Interviewer: The target is a DUF305 domain-containing protein from Mesorhizobium.

Target sequence: MIAAALGLAMVLSAPTFAQTNTGAMDHGSMPMGEMTGASKAYMDAMQKMDDEMGAMKMTGKPGVDFAKMMIPHHQSAIDMAKAYLESDEKDPELVKLSNEIVAAQETEIAFLKAWLEKNDQ

Starting minibinder: GREREIRKRFIEYFKRMLRRRPGGPYVDELAELLRELEQVEDPDEFAQLMLLFHLALAGPNLSDRRFRALVRIFRRIRRRGRQ

Predicted structure:
Amino acid sequence: MIAAALGLAMVLSAPTFAQTNTGAMDHGSMPMGEMTGASKAYMDAMQKMDDEMGAMKMTGKPGVDFAKMMIPHHQSAIDMAKAYLESDEKDPELVKLSNEIVAAQETEIAFLKAWLEKNDQ
Amino acid sequence: GREREIRKRFIEYFKRMLRRRPGGPYVDELAELLRELEQVEDPDEFAQLMLLFHLALAGPNLSDRRFRALVRIFRRIRRRGRQ
Repeated sequence: MIAAALGLAMVLSAPTFAQTNTGAMDHGSMPMGEMTGASKAYMDAMQKMDDEMGAMKMTGKPGVDFAKMMIPHHQSAIDMAKAYLESDEKDPELVKLSNEIVAAQETEIAFLKAWLEKNDQ
Repeated sequence: GREREIRKRFIEYFKRMLRRRPGGPYVDELAELLRELEQVEDPDEFAQLMLLFHLALAGPNLSDRRFRALVRIFRRIRRRGRQ
């Protein structure tokens, strides 16, 4: 998403794009809204991350900009891991990874926010 | 369509994340898997494989056991999607 750096699609703030599609598009393609279940939750988490990254004001300072982007990245990983843990078919190792991600990521987000308080001038 | 555009944005995002990890564990292997993800046509398959990739990049420590599990699951999903 960075896609924010890449152009209009991220700015979609989704609602505008969805409104445009309601009247014009019918059936020659698969809109994202037709995906269901865990797969939809994974894509929604990525879209939310994409939206949040696109709304951020970048400073041009590489470390600060990296830290700002990593916060929504971590939140997206938490959201996807939780969706995976709620899904029907789970691999024991991926369950273990998902639980570890959820447990650790709030601490990592807190670190990034504190680092930003010191370094985002 | 639109889904392909969204997929391209996510692929570019992952490429950027990998470029910021030179010398990190499994960077070359993750790059190979990312090239496979680029080739996936089915949106449900893409979402499931994207989950694996995103989780692999979420933490600083990708142990050998965890990486092998991710690869195994990646291949299983790819085989299922090719049915």

Every structure and shift in binding described here is predicted, not measured.

The first candidate changes binder Arg9 to Asp and Arg72 to Lys. These arginines form salt bridges with target Asp50 and Asp91, respectively. What happens?

Designer: The pair is predicted to be very harmful. No reliable pose emerges, though Asp9 plausibly repels target Asp50.

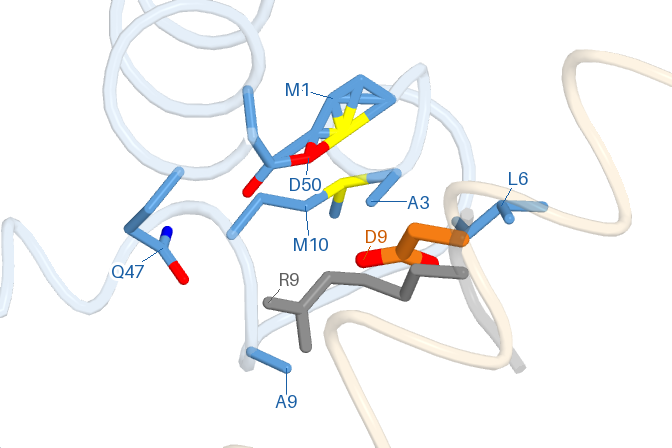
Arg9 to Asp, overlaid on the earlier pose near target Gln47 and Asp50, with the old side chain gray, the new orange and target residues blue. Each close-up shows one of several predicted models, with close polar atoms joined by dashes; some don't hold up in repeat predictions, and the text doesn't count them.

Interviewer: What about binder Leu55 to Met and Ile73 to Val? The leucine touches target Ala81 and Ile101, the isoleucine target Asp91 and Leu94.

Designer: This scores far below the starting template. Without a trustworthy pose, contacts cannot explain why.

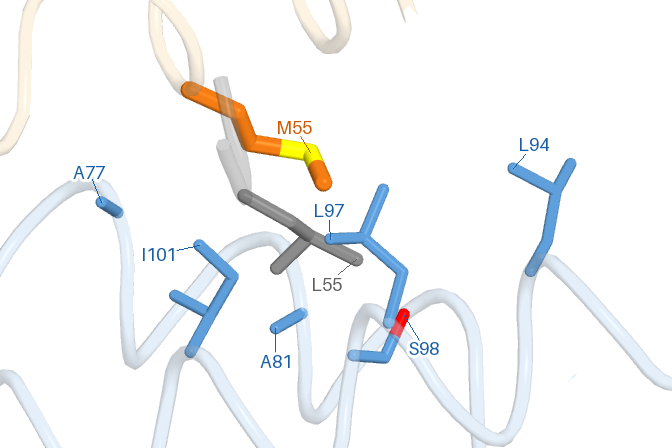
Leu55 to Met, near target Ala81 and Ile101.

Interviewer: Binder Leu51 rests against target Tyr42, Met80 and Tyr84. How does Leu51 to Met fare?

Designer: It is expected to enhance affinity and becomes the template. Met51 keeps target Tyr42 and Met80, and the binder shifts, bringing its Met50 against Met80 too. A flexible, unbranched chain may let the helix settle better.

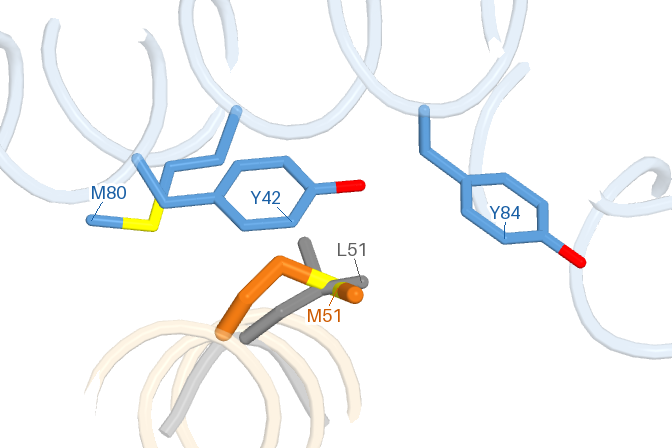
Leu51 to Met, with target Tyr42, Met80 and Tyr84.

Interviewer: And binder Arg9 to Lys, at the salt bridge with target Asp50?

Designer: That is predicted to be harmless, without gain, so Arg stays. The bridge survives a shifted pose, suggesting either positive side chain serves.

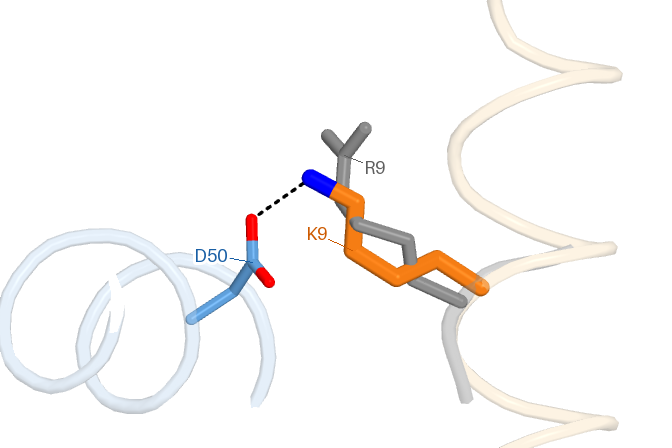
Arg9 to Lys, beside target Asp50.

Interviewer: Next are binder Arg2 to Lys and Ala58 to Tyr. Arg2 pairs with target Asp51, and Ala58's backbone hydrogen-bonds to target Gln105.

Designer: The candidate scores below the template. Both interactions disappear as the binder moves and Tyr58 meets target His73. The ring may be too bulky, but neither change is isolated.

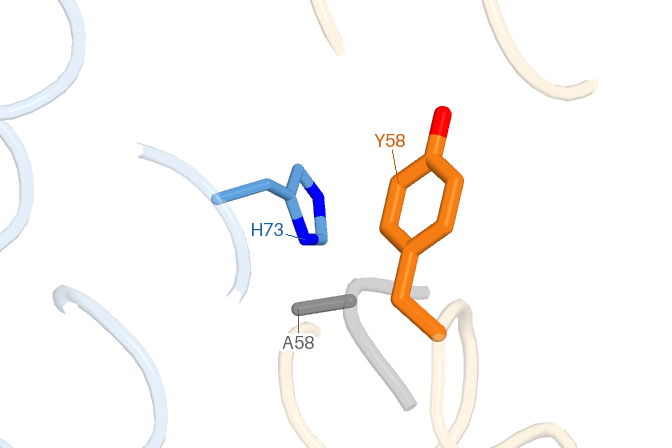
Ala58 to Tyr, beside target His73.

Interviewer: What of binder Arg9 to His, opposite target Asp50, with Arg80 to Tyr, where there is no stable contact?

Designer: Together they are expected to reduce affinity. In a shifted pose, His9 touches target Phe17 and hydrogen-bonds to Asp50, while Tyr80 finds no lasting partner. Losing the salt bridge to a mostly neutral histidine is the likely cost.

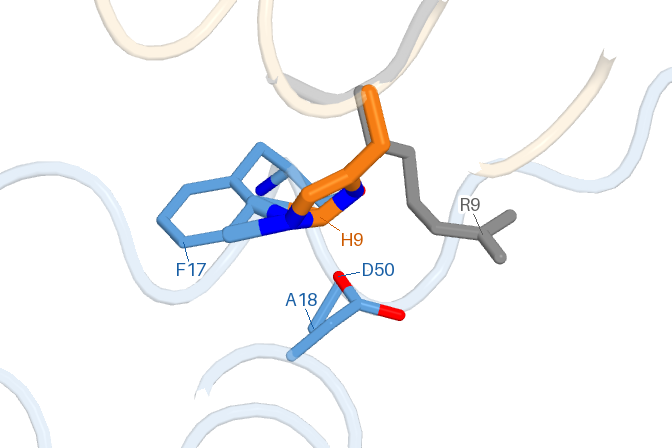
Arg9 to His, with target Phe17 and Asp50.

Interviewer: Binder Asp44 now touches target Gly33, and loop residue Gly59 grazes target Leu97 and Ile101. What about Asp44 to Glu with Gly59 to Ala?

Designer: They are predicted to be helpful, and both enter the template. Glu44 reaches target Met35 and hydrogen-bonds to Ser39, while Ala59 leans on target Leu97. Longer reach, added nonpolar surface or both could be responsible.

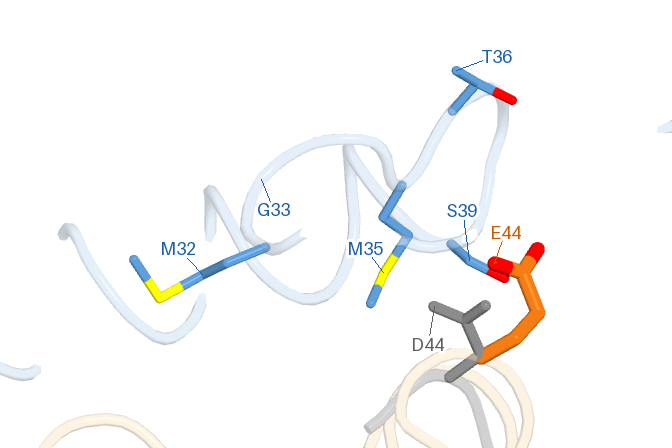
Asp44 to Glu, near target Gly33, Met35 and Ser39.

Interviewer: And binder Met51 to Phe? The methionine currently contacts target Tyr42, Met80 and Tyr84.

Designer: It scores about level with the template, so Met stays. Phe touches the same residues, so this hydrophobic patch apparently has room for a ring.

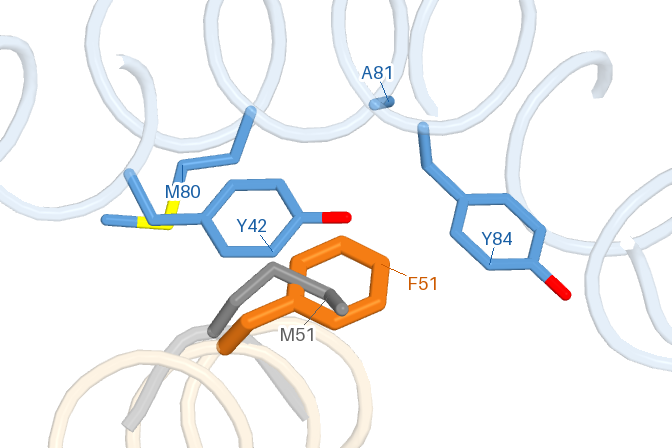
Met51 to Phe, among target Tyr42, Met80 and Tyr84.

Interviewer: Take binder Glu3 to Phe with Leu55 to Asp. Glu3 has no regular partner, while Leu55 lies against target Ala81 and Ile101.

Designer: This is expected to reduce affinity sharply. The pose moves, with Phe3 on target Met43 and Asp55 retaining only target Ile101. Placing a charge against a nonpolar surface is probably costly.

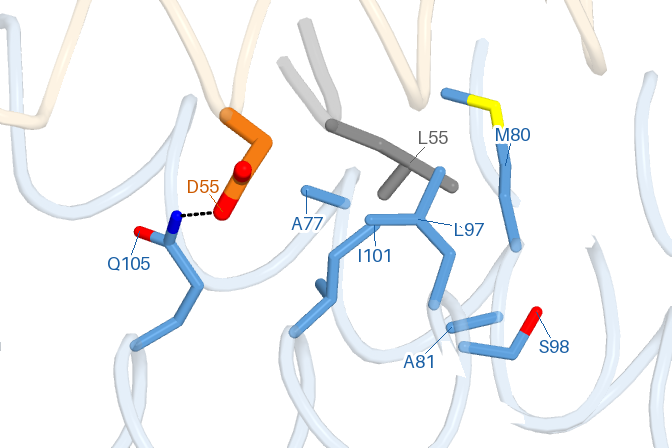
Leu55 to Asp, near target Ala81, Leu97 and Ile101.

Interviewer: How about binder Glu44 to Leu and Arg65 to Val? The glutamate contacts target Met35 and Ser39, and the arginine bridges to target Glu93.

Designer: The combination is predicted to be harmful. Contact with target Met35 and Glu93 persists, but the hydrogen bond and salt bridge vanish. Either loss could matter.

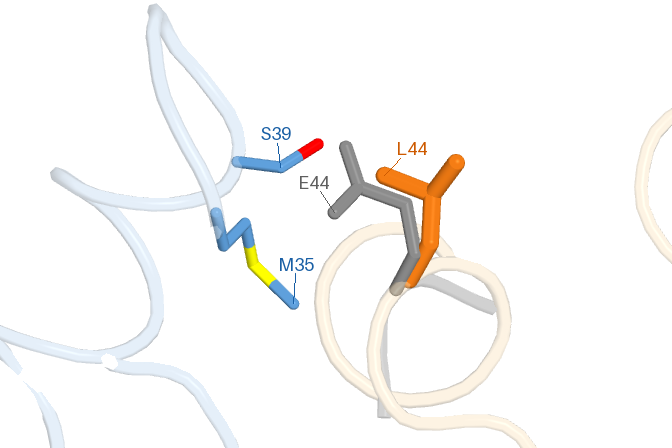
Glu44 to Leu, with target Met35 and Ser39.

Interviewer: Binder Ala58 touches target Ile101 and bonds through its backbone to Gln105. What does Ala58 to Glu do?

Designer: Expected affinity is about unchanged, and Ala stays. Glu keeps the backbone bond and adds hydrogen bonds to target His73, His74 and Gln105. These may only repay the cost of stripping water from its charge.

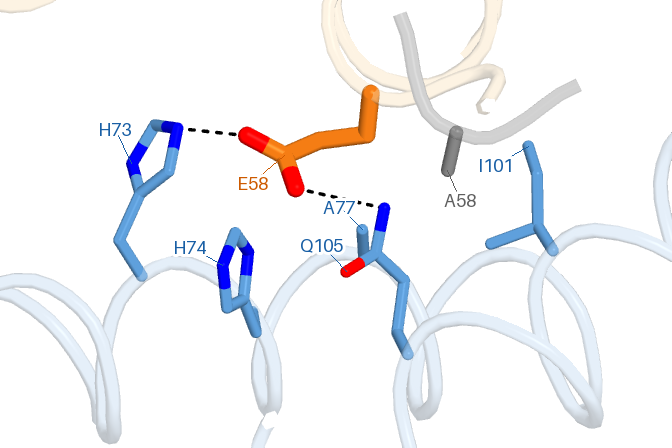
Ala58 to Glu, with target His73, His74 and Gln105.

Interviewer: Consider binder Tyr13 to Leu with Ala47 to Lys. Tyr13 touches target Met49, Met53 and His73, hydrogen-bonding to the histidine. Ala47 sits against target Ser39 and Met43.

Designer: That scores far below the template, with no dependable pose. Lysine might crowd a tight spot, and leucine lacks the bonding hydroxyl, but both explanations are conjecture.

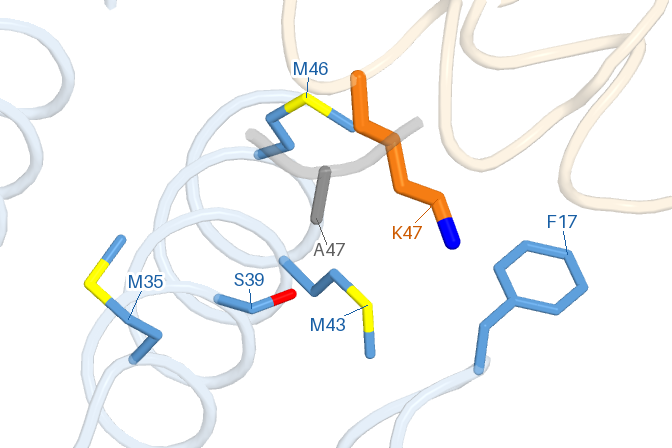
Ala47 to Lys, near target Met35, Ser39 and Met43.

Interviewer: What about binder Glu44 to Met, beside target Met35 and Ser39, plus Ala59 to Leu, against target Leu97?

Designer: They are predicted to be very harmful. Met44 keeps its neighbors but loses the hydrogen bond, Leu59 adds target Ile101, and binder Met51 leaves target Tyr84. The missing bond or a crowded loop may outweigh the added packing.

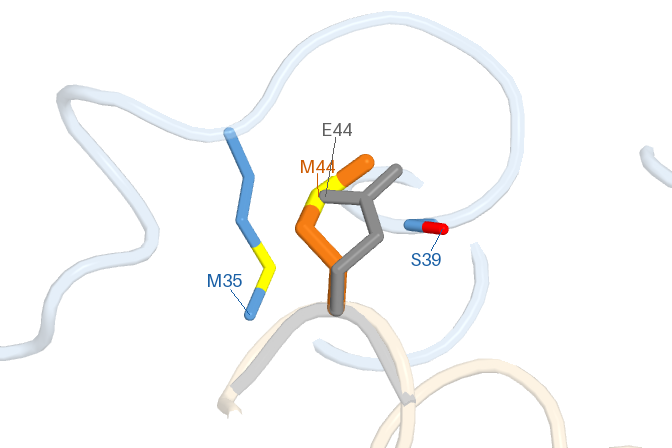
Glu44 to Met, beside target Met35 and Ser39.

Interviewer: In this template, binder Arg80 forms a salt bridge with target Glu89. And Arg80 to Glu?

Designer: The reversal is predicted to be harmless, though it is not kept. The bridge disappears, so it probably contributes little.

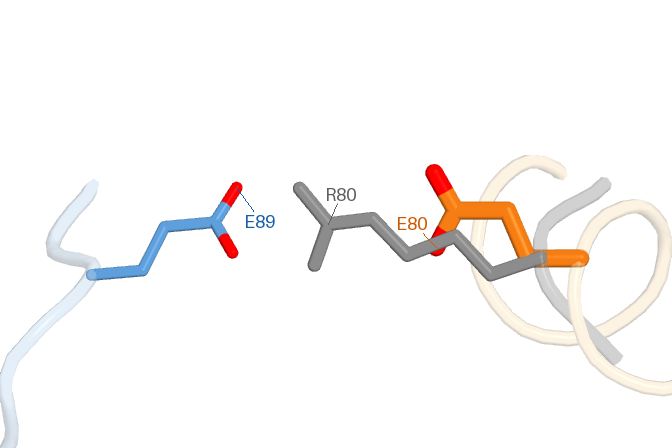
Arg80 to Glu, with target Glu89.

Interviewer: Binder Phe10 lies on target Met43 and Met46. How does Phe10 to Glu do?

Designer: It is expected to reduce affinity. Glu10 touches target Met46 and Met49, and binder Tyr13 loses its hydrogen bond to target His73. The methionines likely suit a ring better than a carboxylate.

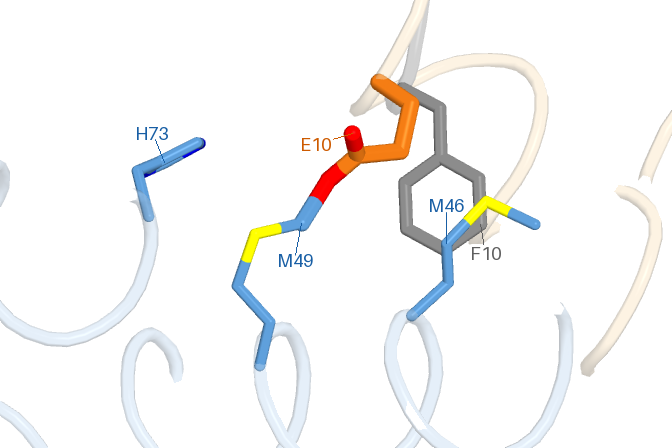
Phe10 to Glu, near target Met46, Met49 and His73.

Interviewer: And binder Arg2 to Glu with Ile73 to Thr? Arg2 now lacks a consistent contact, while Ile73 touches target Asp91 and Leu94.

Designer: This scores roughly even with the template, which stands. Glu2 hydrogen-bonds to target Ser29, and Thr73 retains target Leu94. Both sites seem tolerant, although opposing effects could cancel.

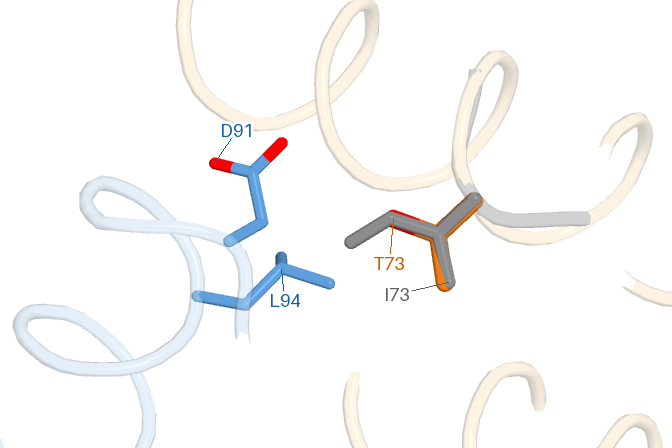
Ile73 to Thr, with target Asp91 and Leu94.

Interviewer: What about binder Phe10 to Tyr and His54 to Phe? Phe10 contacts target Met43 and Met46, while His54 meets target His73, Ser76, Ala77 and Met80.

Designer: The candidate scores above the template and replaces it. Tyr10 keeps both methionines, touches target Asp50 and hydrogen-bonds to Gln47. Phe54 trades target Ala77 for Met46 and Met49. The new bond, fuller hydrophobic packing or both may explain the gain.

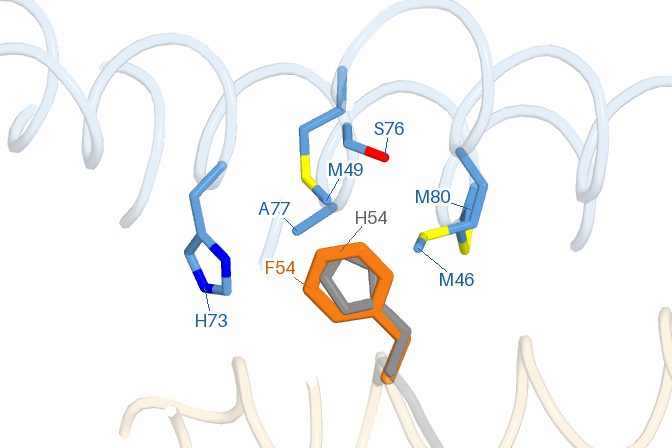
His54 to Phe, among target Met46, Met49, His73, Ser76 and Met80.

Interviewer: Which design is best overall?

Designer: That one, which scores far above the start in the predictions. It carries Phe10 to Tyr, Asp44 to Glu, Leu51 to Met, His54 to Phe and Gly59 to Ala.

Final sequence: GREREIRKRYIEYFKRMLRRRPGGPYVDELAELLRELEQVEDPEEFAQLMMLFFLALAAPNLSDRRFRALVRIFRRIRRRGRQ

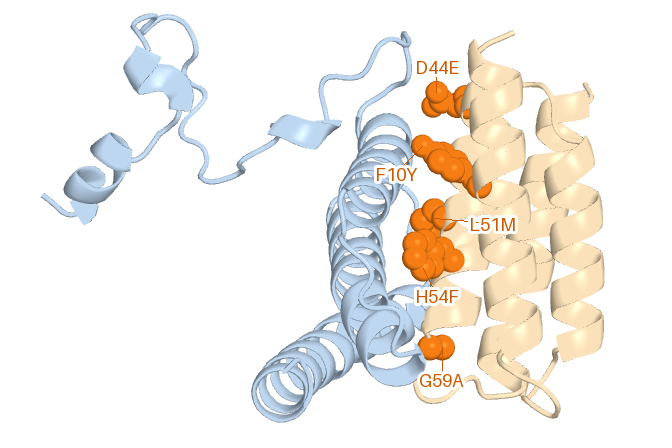
The final complex, with the target pale blue, the binder pale orange and side chains that differ from the start as orange spheres.

Interviewer: What does this target want from a binder?

Designer: The predictions favor hydrophobic side chains against its methionine-rich helices: aromatics at binder positions 10 and 13 on the first helix, then Met50, Met or Phe at 51, Phe54 and Leu55 on the third. Around these, they favor a positive charge at 9 for target Asp50, Glu44 for target Ser39, Arg65 for target Glu93, and alanine at binder positions 47 and 59. Many of these preferences rest on paired changes, and Met50 on contacts alone.

They argue against acids at binder positions 9, 10 and 55, nonpolar replacements at 44 and 65, and probably a large ring at 58. Extra contacts alone do not guarantee better predicted binding.